The starting design was a helical minibinder of 67 residues, set against an IrrE N-terminal-like domain-containing protein from Polaromonas naphthalenivorans.

Target sequence: MPLTRRQPGSGPELSRRIAMSTQQVFNFLALAGLPVCWVDGASGFVPGVRILNGVLAIDPRKALASDVLHEAGHLCVVPGRFRHLMGEDVDAGVQAMLAQCRHLDPDDPLMVQVMQSGECEATAWSWAAGMHLGLDPQIIIENASFEGTGAQLRLALKMGHHFGVHGPTSGPVFPHLRRWLQTH

Starting binder sequence: MNELMRHMIRKLRQLARQSDDPDDARAGREVADSIEDHDGDPDAIEEFIERKGYSKEDLAEKVAALQ

The two are predicted to dock like this:
Amino acid sequence: MPLTRRQPGSGPELSRRIAMSTQQVFNFLALAGLPVCWVDGASGFVPGVRILNGVLAIDPRKALASDVLHEAGHLCVVPGRFRHLMGEDVDAGVQAMLAQCRHLDPDDPLMVQVMQSGECEATAWSWAAGMHLGLDPQIIIENASFEGTGAQLRLALKMGHHFGVHGPTSGPVFPHLRRWLQTH
Amino acid sequence: MNELMRHMIRKLRQLARQSDDPDDARAGREVADSIEDHDGDPDAIEEFIERKGYSKEDLAEKVAALQ
Repeated sequence: MPLTRRQPGSGPELSRRIAMSTQQVFNFLALAGLPVCWVDGASGFVPGVRILNGVLAIDPRKALASDVLHEAGHLCVVPGRFRHLMGEDVDAGVQAMLAQCRHLDPDDPLMVQVMQSGECEATAWSWAAGMHLGLDPQIIIENASFEGTGAQLRLALKMGHHFGVHGPTSGPVFPHLRRWLQTH
Repeated sequence: MNELMRHMIRKLRQLARQSDDPDDARAGREVADSIEDHDGDPDAIEEFIERKGYSKEDLAEKVAALQ
């Protein structure tokens, strides 16, 4: 195979793969029961994807599969009963969930899940989901993602590591996704 | 090199220090050194791992089992 001269996400062949991969991710999320919908012009923090009241709106022309997976990760790592509190500002959503949980002990499983619903967990979820779907690793996490460190992040995730809110954490991400898939 | 790569180096060197299997300890040291020597370049590190015949999945499992 001759080397492509285009960057990921920009060539005609890659654009078709991204569009098919976005459809595949959408179908997976819809079958899993996540509230997802196609919306021309949807946009939020990332182009082509928006979260409003726990619903994931996806622009079929602009959305990258990587962005859909990542934003879905934020919705999938939180308790389902509180998912409707999520919007574009993930931190505000998590704070709203903590307010619902202020009567619980710090080691209550619900409190623990809300406290572990950060960027690291969303990223690990997105990687596990994308690998489960058989997607090309560069479609799951593009090289340009995370300020150009996407390839390093893919290597780290293959080695069982990922960044968390308070620094990198290690551990297997696939058992977490398996449990999620079994309950959704 | 970013903090994620530094974290991987730390965990691999921990594997090298704590493993009872000398092959695993060597792999941990060599992969950690490769990450450092290549300044976290994923392509160079993956090429090194493949050339040595190591398994990323196997190393990940062994690092995850550290106490």

Every structure and binding outcome here was computed, and none was measured.

From binder helix 1, Leu4 lay against target Leu153, Ala156 and Phe163, while His7, Met8 and Lys11 gathered around target His161. From helix 3, Pro42, Ile45 and Glu46 covered target Leu155, and Glu46 formed a salt bridge with target Lys158. Target Met159 sat among the binder's Met8 and Leu12 and three residues of helix 4: Lys56, Leu59 and Ala60. This design was the first running best.

## Step 1: Ala60Leu

Ala60Leu, in helix 4, gave a large predicted loss. Alanine had rested against target Met159, and with leucine the binder could not be placed reliably. The space beside that methionine may have been too tight for a larger side chain.

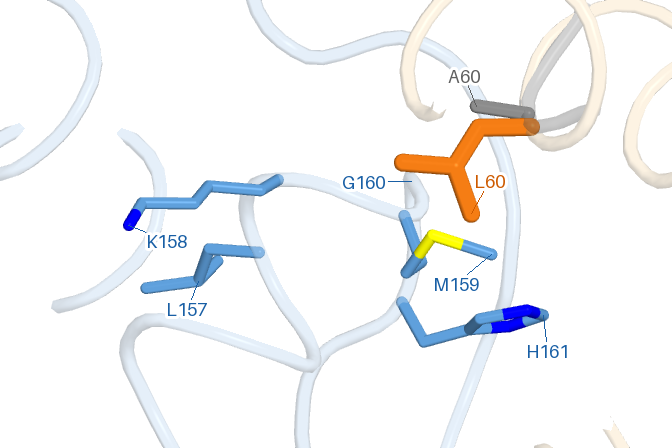
Ala60Leu overlaid on the earlier pose near target Met159 and Gly160, with the old side chain gray, the new one orange and target residues blue. Each close-up shows one of several predicted models, with close polar atoms joined by dashes; only those that persist from model to model count as bonds in the text.

## Step 2: Glu3Leu

Predicted affinity was essentially unchanged by Glu3Leu, in helix 1. Glutamate had touched target Pro168, whereas leucine met target Phe163. One contact apparently stood in for the other, and the replacement was not kept.

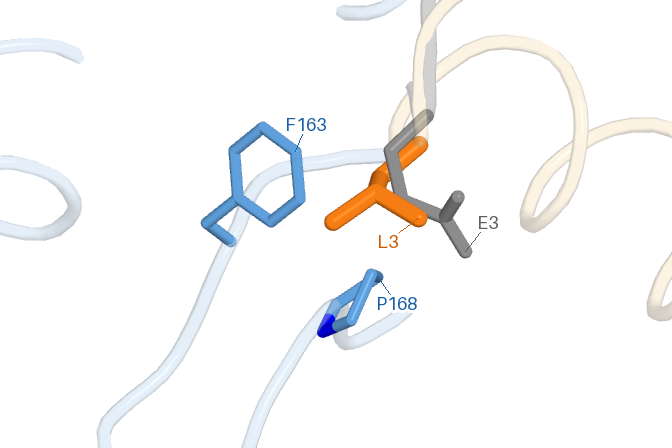
Glu3Leu beside target Phe163 and Pro168.

## Step 3: Glu46Pro

Glu46Pro was predicted to destabilize the complex greatly. Glutamate had contacted target Leu155 and Lys158, but the variant had no dependable binding arrangement. Proline lacks both the negative charge and a backbone amide hydrogen, so it may have cost the salt bridge and distorted helix 3.

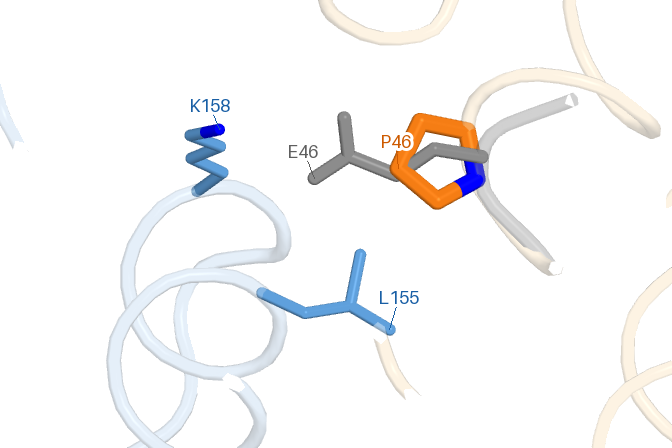
Glu46Pro overlaid on the earlier pose, with target Leu155 and Lys158.

## Step 4: Pro42Phe and Ile45Val

With Pro42Phe and Ile45Val in helix 3, predicted affinity was far lower. Proline had fitted against target Ala151, Gln152 and Leu155, and isoleucine against Leu155. The variant's placement was uncertain. Added bulk at position 42, lost bulk at 45, or both could have spoiled the fit.

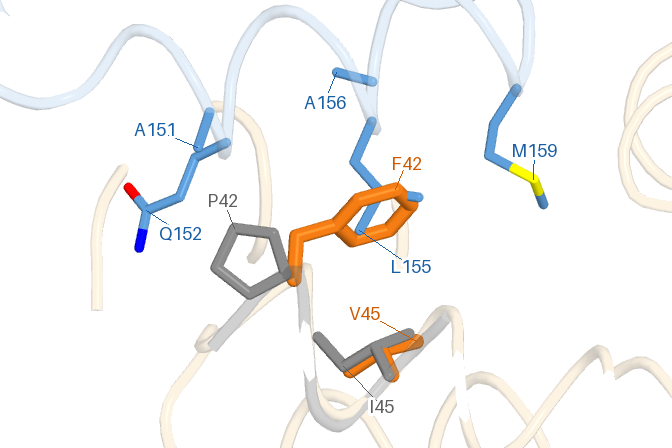
Pro42Phe and Ile45Val overlaid on the earlier pose, near target Ala151, Gln152 and Leu155.

## Step 5: Glu46Leu

Glu46Leu was expected to reduce affinity. Leucine still touched target Leu155 but could not form the salt bridge to target Lys158, which also lost its contact with binder Lys56. This suggested that nonpolar packing could not replace the charge. The starting design remained the running best.

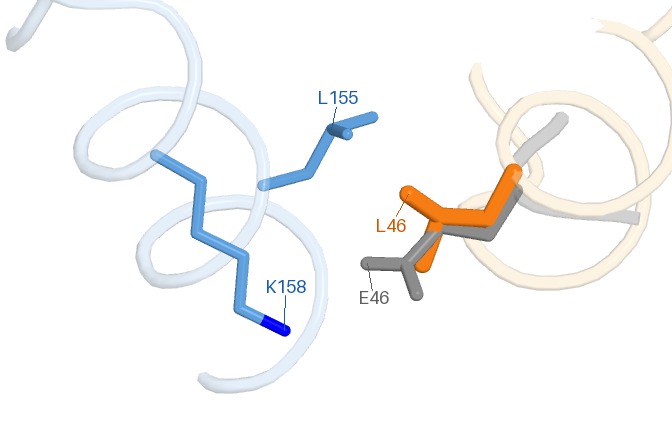
Glu46Leu with target Leu155 and Lys158.

## Step 6: Leu12Asn and Leu59Met

Leu12Asn in helix 1 and Leu59Met in helix 4 brought a predicted gain, and both were carried forward. Position 12 left target Met159 and only grazed target His161, while Met59 maintained contact with Met159. Elsewhere, binder His7 gained a hydrogen bond to target Ser170 and binder Ile49 reached Met159, although binder Met8 and Glu46 parted from target Leu155. The benefit may have come from this resettling, and neither replacement could be credited alone.

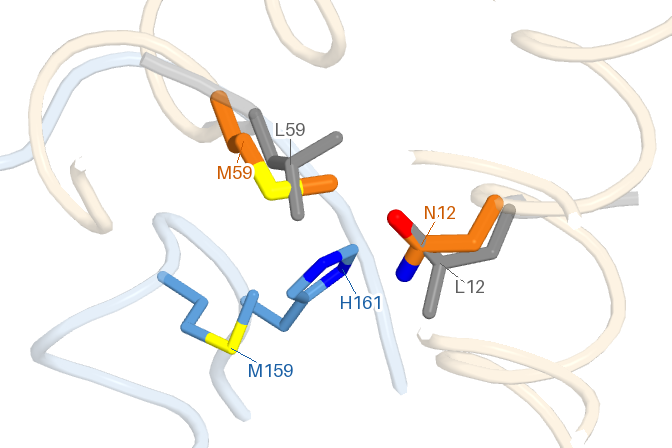
Leu12Asn and Leu59Met with target Met159 and His161.

## Step 7: Asn2Glu and Glu57Lys

Asn2Glu in helix 1 and Glu57Lys in helix 4 were predicted to stabilize the complex, and both entered the running best. By now Asn2 only brushed target Thr149 and Gln152, and glutamate made no lasting contact. Position 57 skimmed target Lys158 before and after. These contacts explained little, so the effect may have been indirect: binder Met1 settled onto target Thr149, Gln152 and Leu153, while binder Leu4 left Leu153.

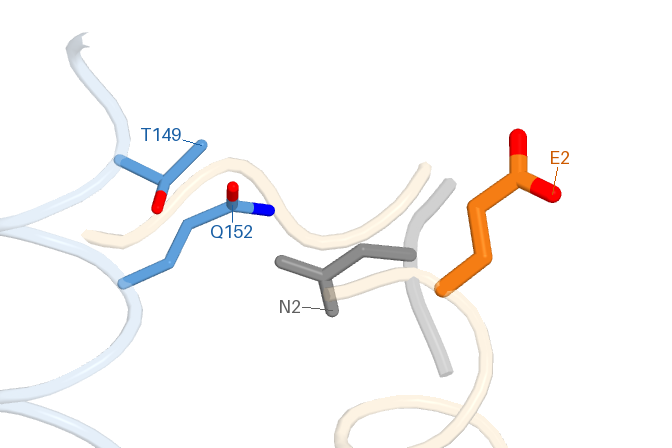
Asn2Glu near target Thr149 and Gln152.

## Step 8: Leu4Gln

Leu4Gln, in helix 1, was predicted to be very harmful. Leucine had nestled among target Ala156, His161, His162, Phe163 and Pro168, whereas glutamine met Leu153, Ala156 and Phe163. Binder Met1 lost its contacts, though binder Glu2 reached target Gln152 and Met8 regained target Leu155. Burying a polar amide in this largely nonpolar patch was probably costly.

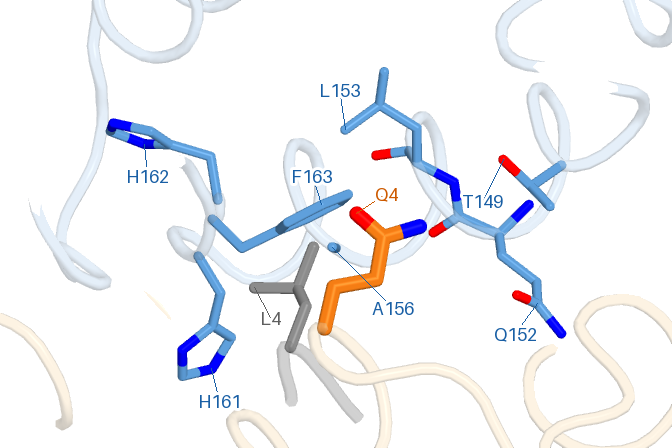
Leu4Gln among target Leu153, Ala156, His161 and Phe163.

## Step 9: Met1Ile and Ala64Thr

Predicted affinity was lower with Met1Ile at the amino terminus and Ala64Thr in helix 4. Isoleucine retained methionine's contacts with target Thr149, Gln152 and Leu153, and threonine pressed on target Gly171, which alanine had scarcely reached. The contacts did not account for the loss.

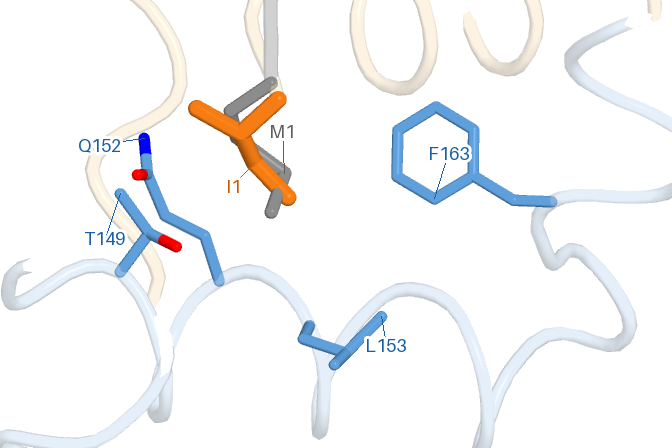
Met1Ile with target Thr149, Gln152 and Leu153.

## Step 10: Ile45Phe and Ala60Val

Together, Ile45Phe and Ala60Val were expected to reduce affinity sharply. Both kept their old partners, with phenylalanine adding target Met159 and valine adding target Gly160, and binder Asp39 gained a backbone hydrogen bond to target Gln152. However, binder Pro42 and Glu46 lost target Leu155, binder Ile49 lost Met159, and binder Lys56 came near the like charge of target Lys158. The larger side chains seemed to displace their neighbors.

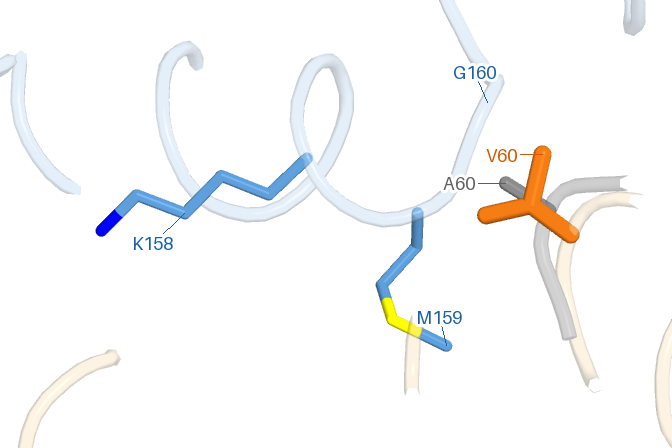
Ala60Val beside target Lys158, Met159 and Gly160.

## Step 11: Lys11Ile and Glu46His

Lys11Ile in helix 1 and Glu46His in helix 3 produced a large predicted loss. Lysine had lain against target His161, and glutamate against target Leu155 and Lys158. No trustworthy pose emerged for the variant. Histidine could not supply the salt bridge to Lys158, but either replacement might have been responsible.

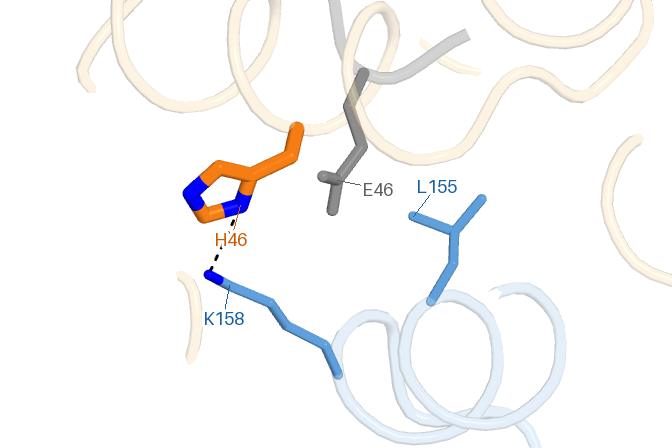
Glu46His with target Leu155 and Lys158.

## Step 12: Ile49Val

Predicted affinity was higher with Ile49Val, in helix 3, and it joined the running best. Isoleucine had leaned on target Met159, which the shorter valine hardly reached. Binder Met59 also eased away from Met159, and binder Glu46 from target Leu155. Relief of crowding was a possible reason, though the contacts alone did not explain the gain.

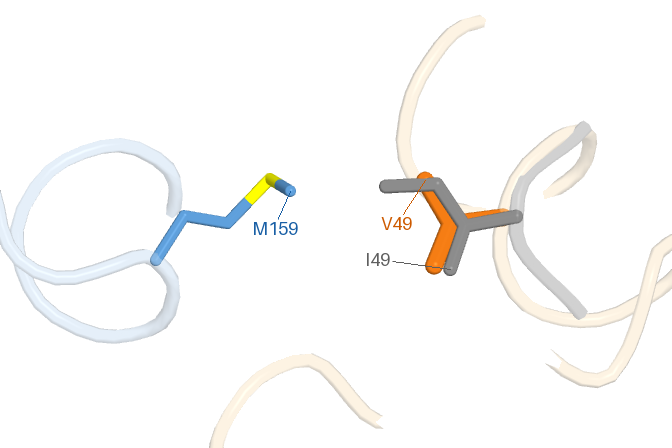
Ile49Val beside target Met159.

## Step 13: Met59Trp

Met59Trp, in helix 4, was predicted to destabilize the complex severely. Tryptophan made fuller contact with target Met159, and binder Met8 regained target Leu155. Yet binder Lys56 lost target Lys158 and Met159, and the backbone hydrogen bond between binder Gly40 and target Gln152 disappeared. The bulky ring probably forced the surrounding interface to shift.

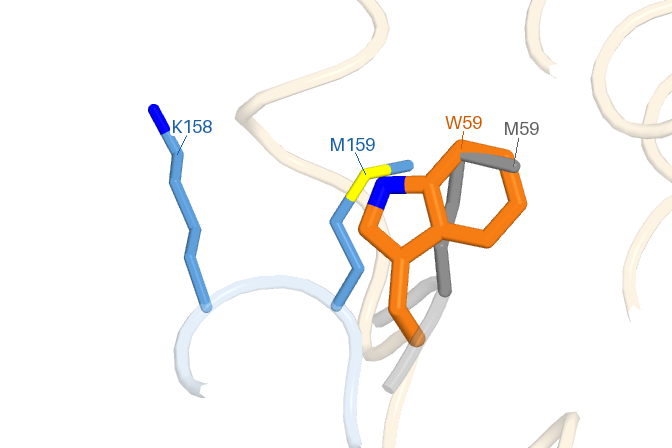
Met59Trp near target Lys158 and Met159, with the old binder overlaid on the new pose.

## Step 14: Pro42Leu and Lys56Glu

The pair Pro42Leu and Lys56Glu left predicted affinity far lower. Proline had sat on target Ala151, Gln152 and Leu155, and lysine on target Lys158 and Met159. Although glutamate might in principle attract Lys158, the variant found no convincing position, and the two effects could not be separated.

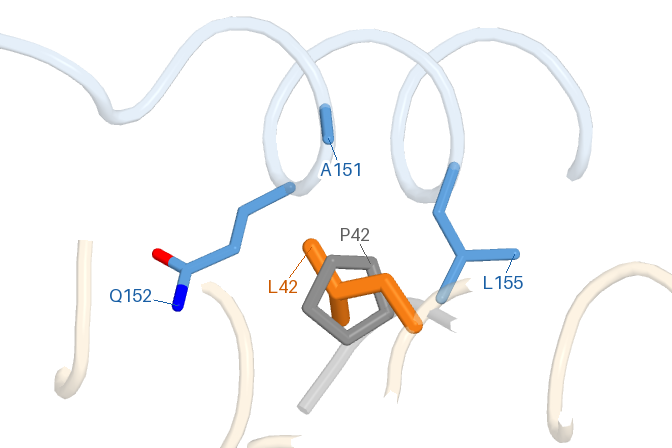
Pro42Leu with target Ala151, Gln152 and Leu155.

## Step 15: Pro42Leu and Ile45Thr

Combining Pro42Leu with Ile45Thr was predicted to be very harmful. Both original residues had covered target Leu155, and without them the binding geometry was uncertain. Threonine is smaller and more polar than isoleucine, so it may have suited that surface poorly, though leucine at position 42 was also suspect.

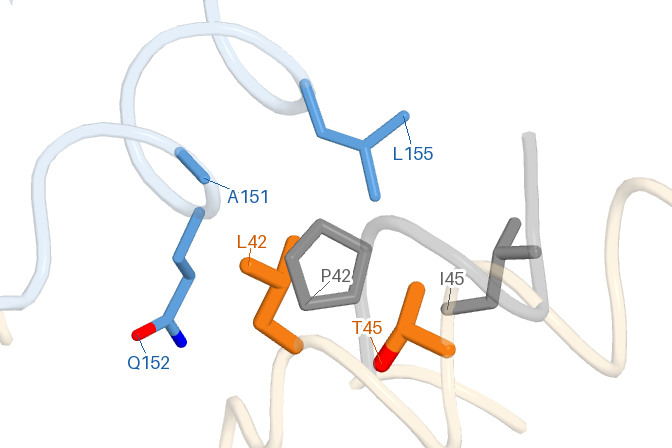
Pro42Leu and Ile45Thr near target Ala151, Gln152 and Leu155.

## Step 16: Ile45Val and Glu46Asp

Ile45Val and Glu46Asp, each removing one carbon, gave a large predicted loss. Valine still met target Leu155, and aspartate still paired with target Lys158. Binder Glu50 gained a salt bridge to Lys158 and Val49 reached target Met159, but in helix 4, Lys56 lost both those partners and Ala60 lost Met159. Shorter side chains on helix 3 may have tilted helix 4 away.

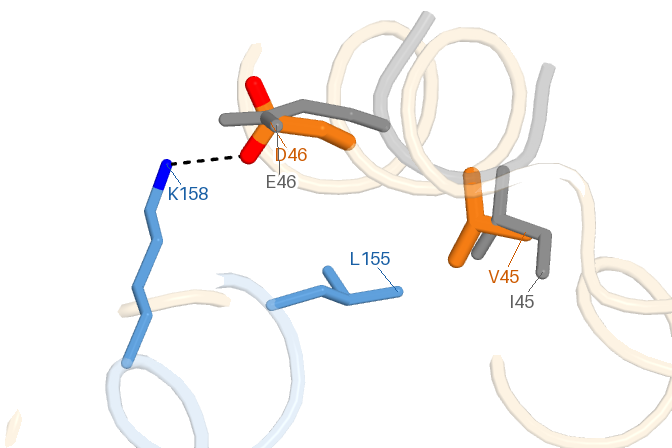
Ile45Val and Glu46Asp with target Leu155 and Lys158.

## Step 17: Lys57Leu and Ala64Thr

In helix 4, Lys57Leu and Ala64Thr were expected to reduce affinity greatly. Position 57 gave up its faint contact with target Lys158, while threonine spread over target Gly160, Ser170 and Gly171. Binder Lys56 came away from target Lys158 and Met159, which may have outweighed the added packing.

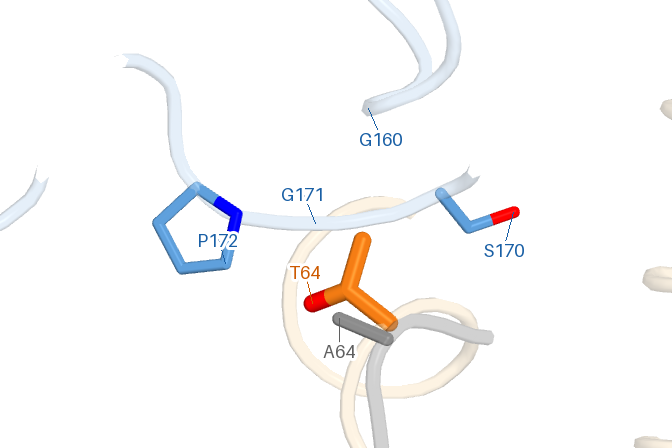
Ala64Thr among target Gly160, Ser170 and Gly171.

## Step 18: Pro42Gln

Predicted affinity was far lower with Pro42Gln. The proline ring had fitted against target Ala151, Gln152 and Leu155, and the variant could not be positioned with confidence. As a lone replacement, it suggested that this site preferred the compact, rigid ring to a flexible polar chain.

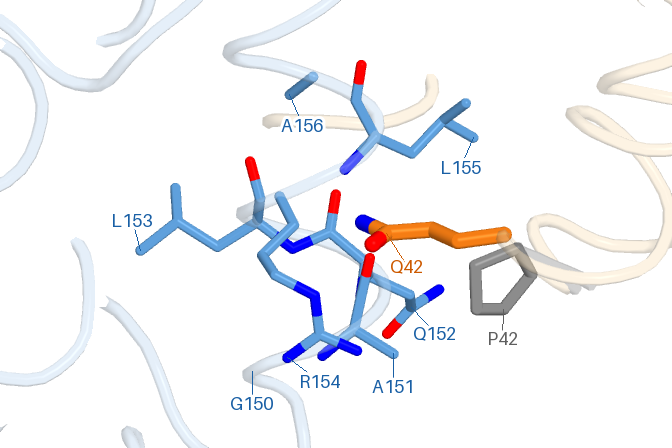
Pro42Gln overlaid on the earlier pose, near target Ala151, Gln152 and Leu155.

## The resulting design

The best design overall had this sequence: MEELMRHMIRKNRQLARQSDDPDDARAGREVADSIEDHDGDPDAIEEFVERKGYSKKDMAEKVAALQ

It carried Leu12Asn and Leu59Met from step 6, Asn2Glu and Glu57Lys from step 7, and Ile49Val from step 12. Its predicted affinity was far higher than that of the start, and its interface was modelled with confidence.

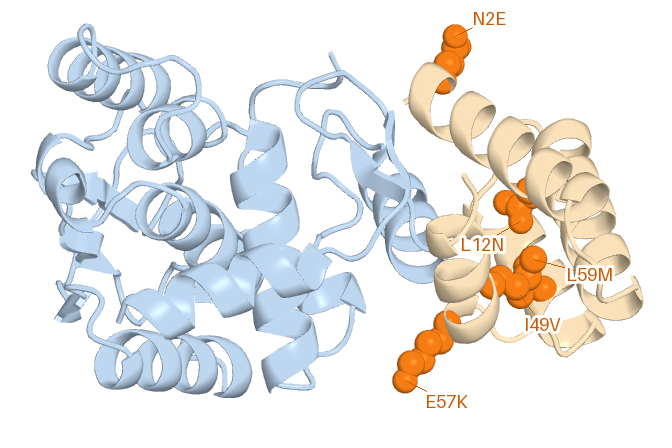
The whole final complex, with the target pale blue, the binder pale orange and side chains that differ from the start as orange spheres.

Near the binder's amino terminus, the predictions favored a nonpolar leucine at position 4, against target Ala156, Phe163 and Pro168. Around it, Met1 covered target Thr149, Gln152 and Leu153, Met8 and Lys11 flanked target His161, and His7 hydrogen-bonded to target Ser170, although none of these four was varied alone. Position 3 accepted either glutamate or leucine.

On helix 3, they favored proline at 42 and isoleucine at 45 over target Leu155, with glutamate at 46 paired to target Lys158. The evidence for position 45 came only from paired replacements. Around target Met159, they favored modest bulk: valine at 49, methionine rather than tryptophan at 59, and alanine at 60, with Lys56 lying across target Lys158 and Met159.

The predictions argued against a polar amide at position 4, replacing Pro42, removing the charge at 46 and crowding target Met159. Threonine at 64 was also doubtful, since both pairs containing it gave predicted losses. Overall, the favored side chains were those that let helices 1, 3 and 4 rest on the target together.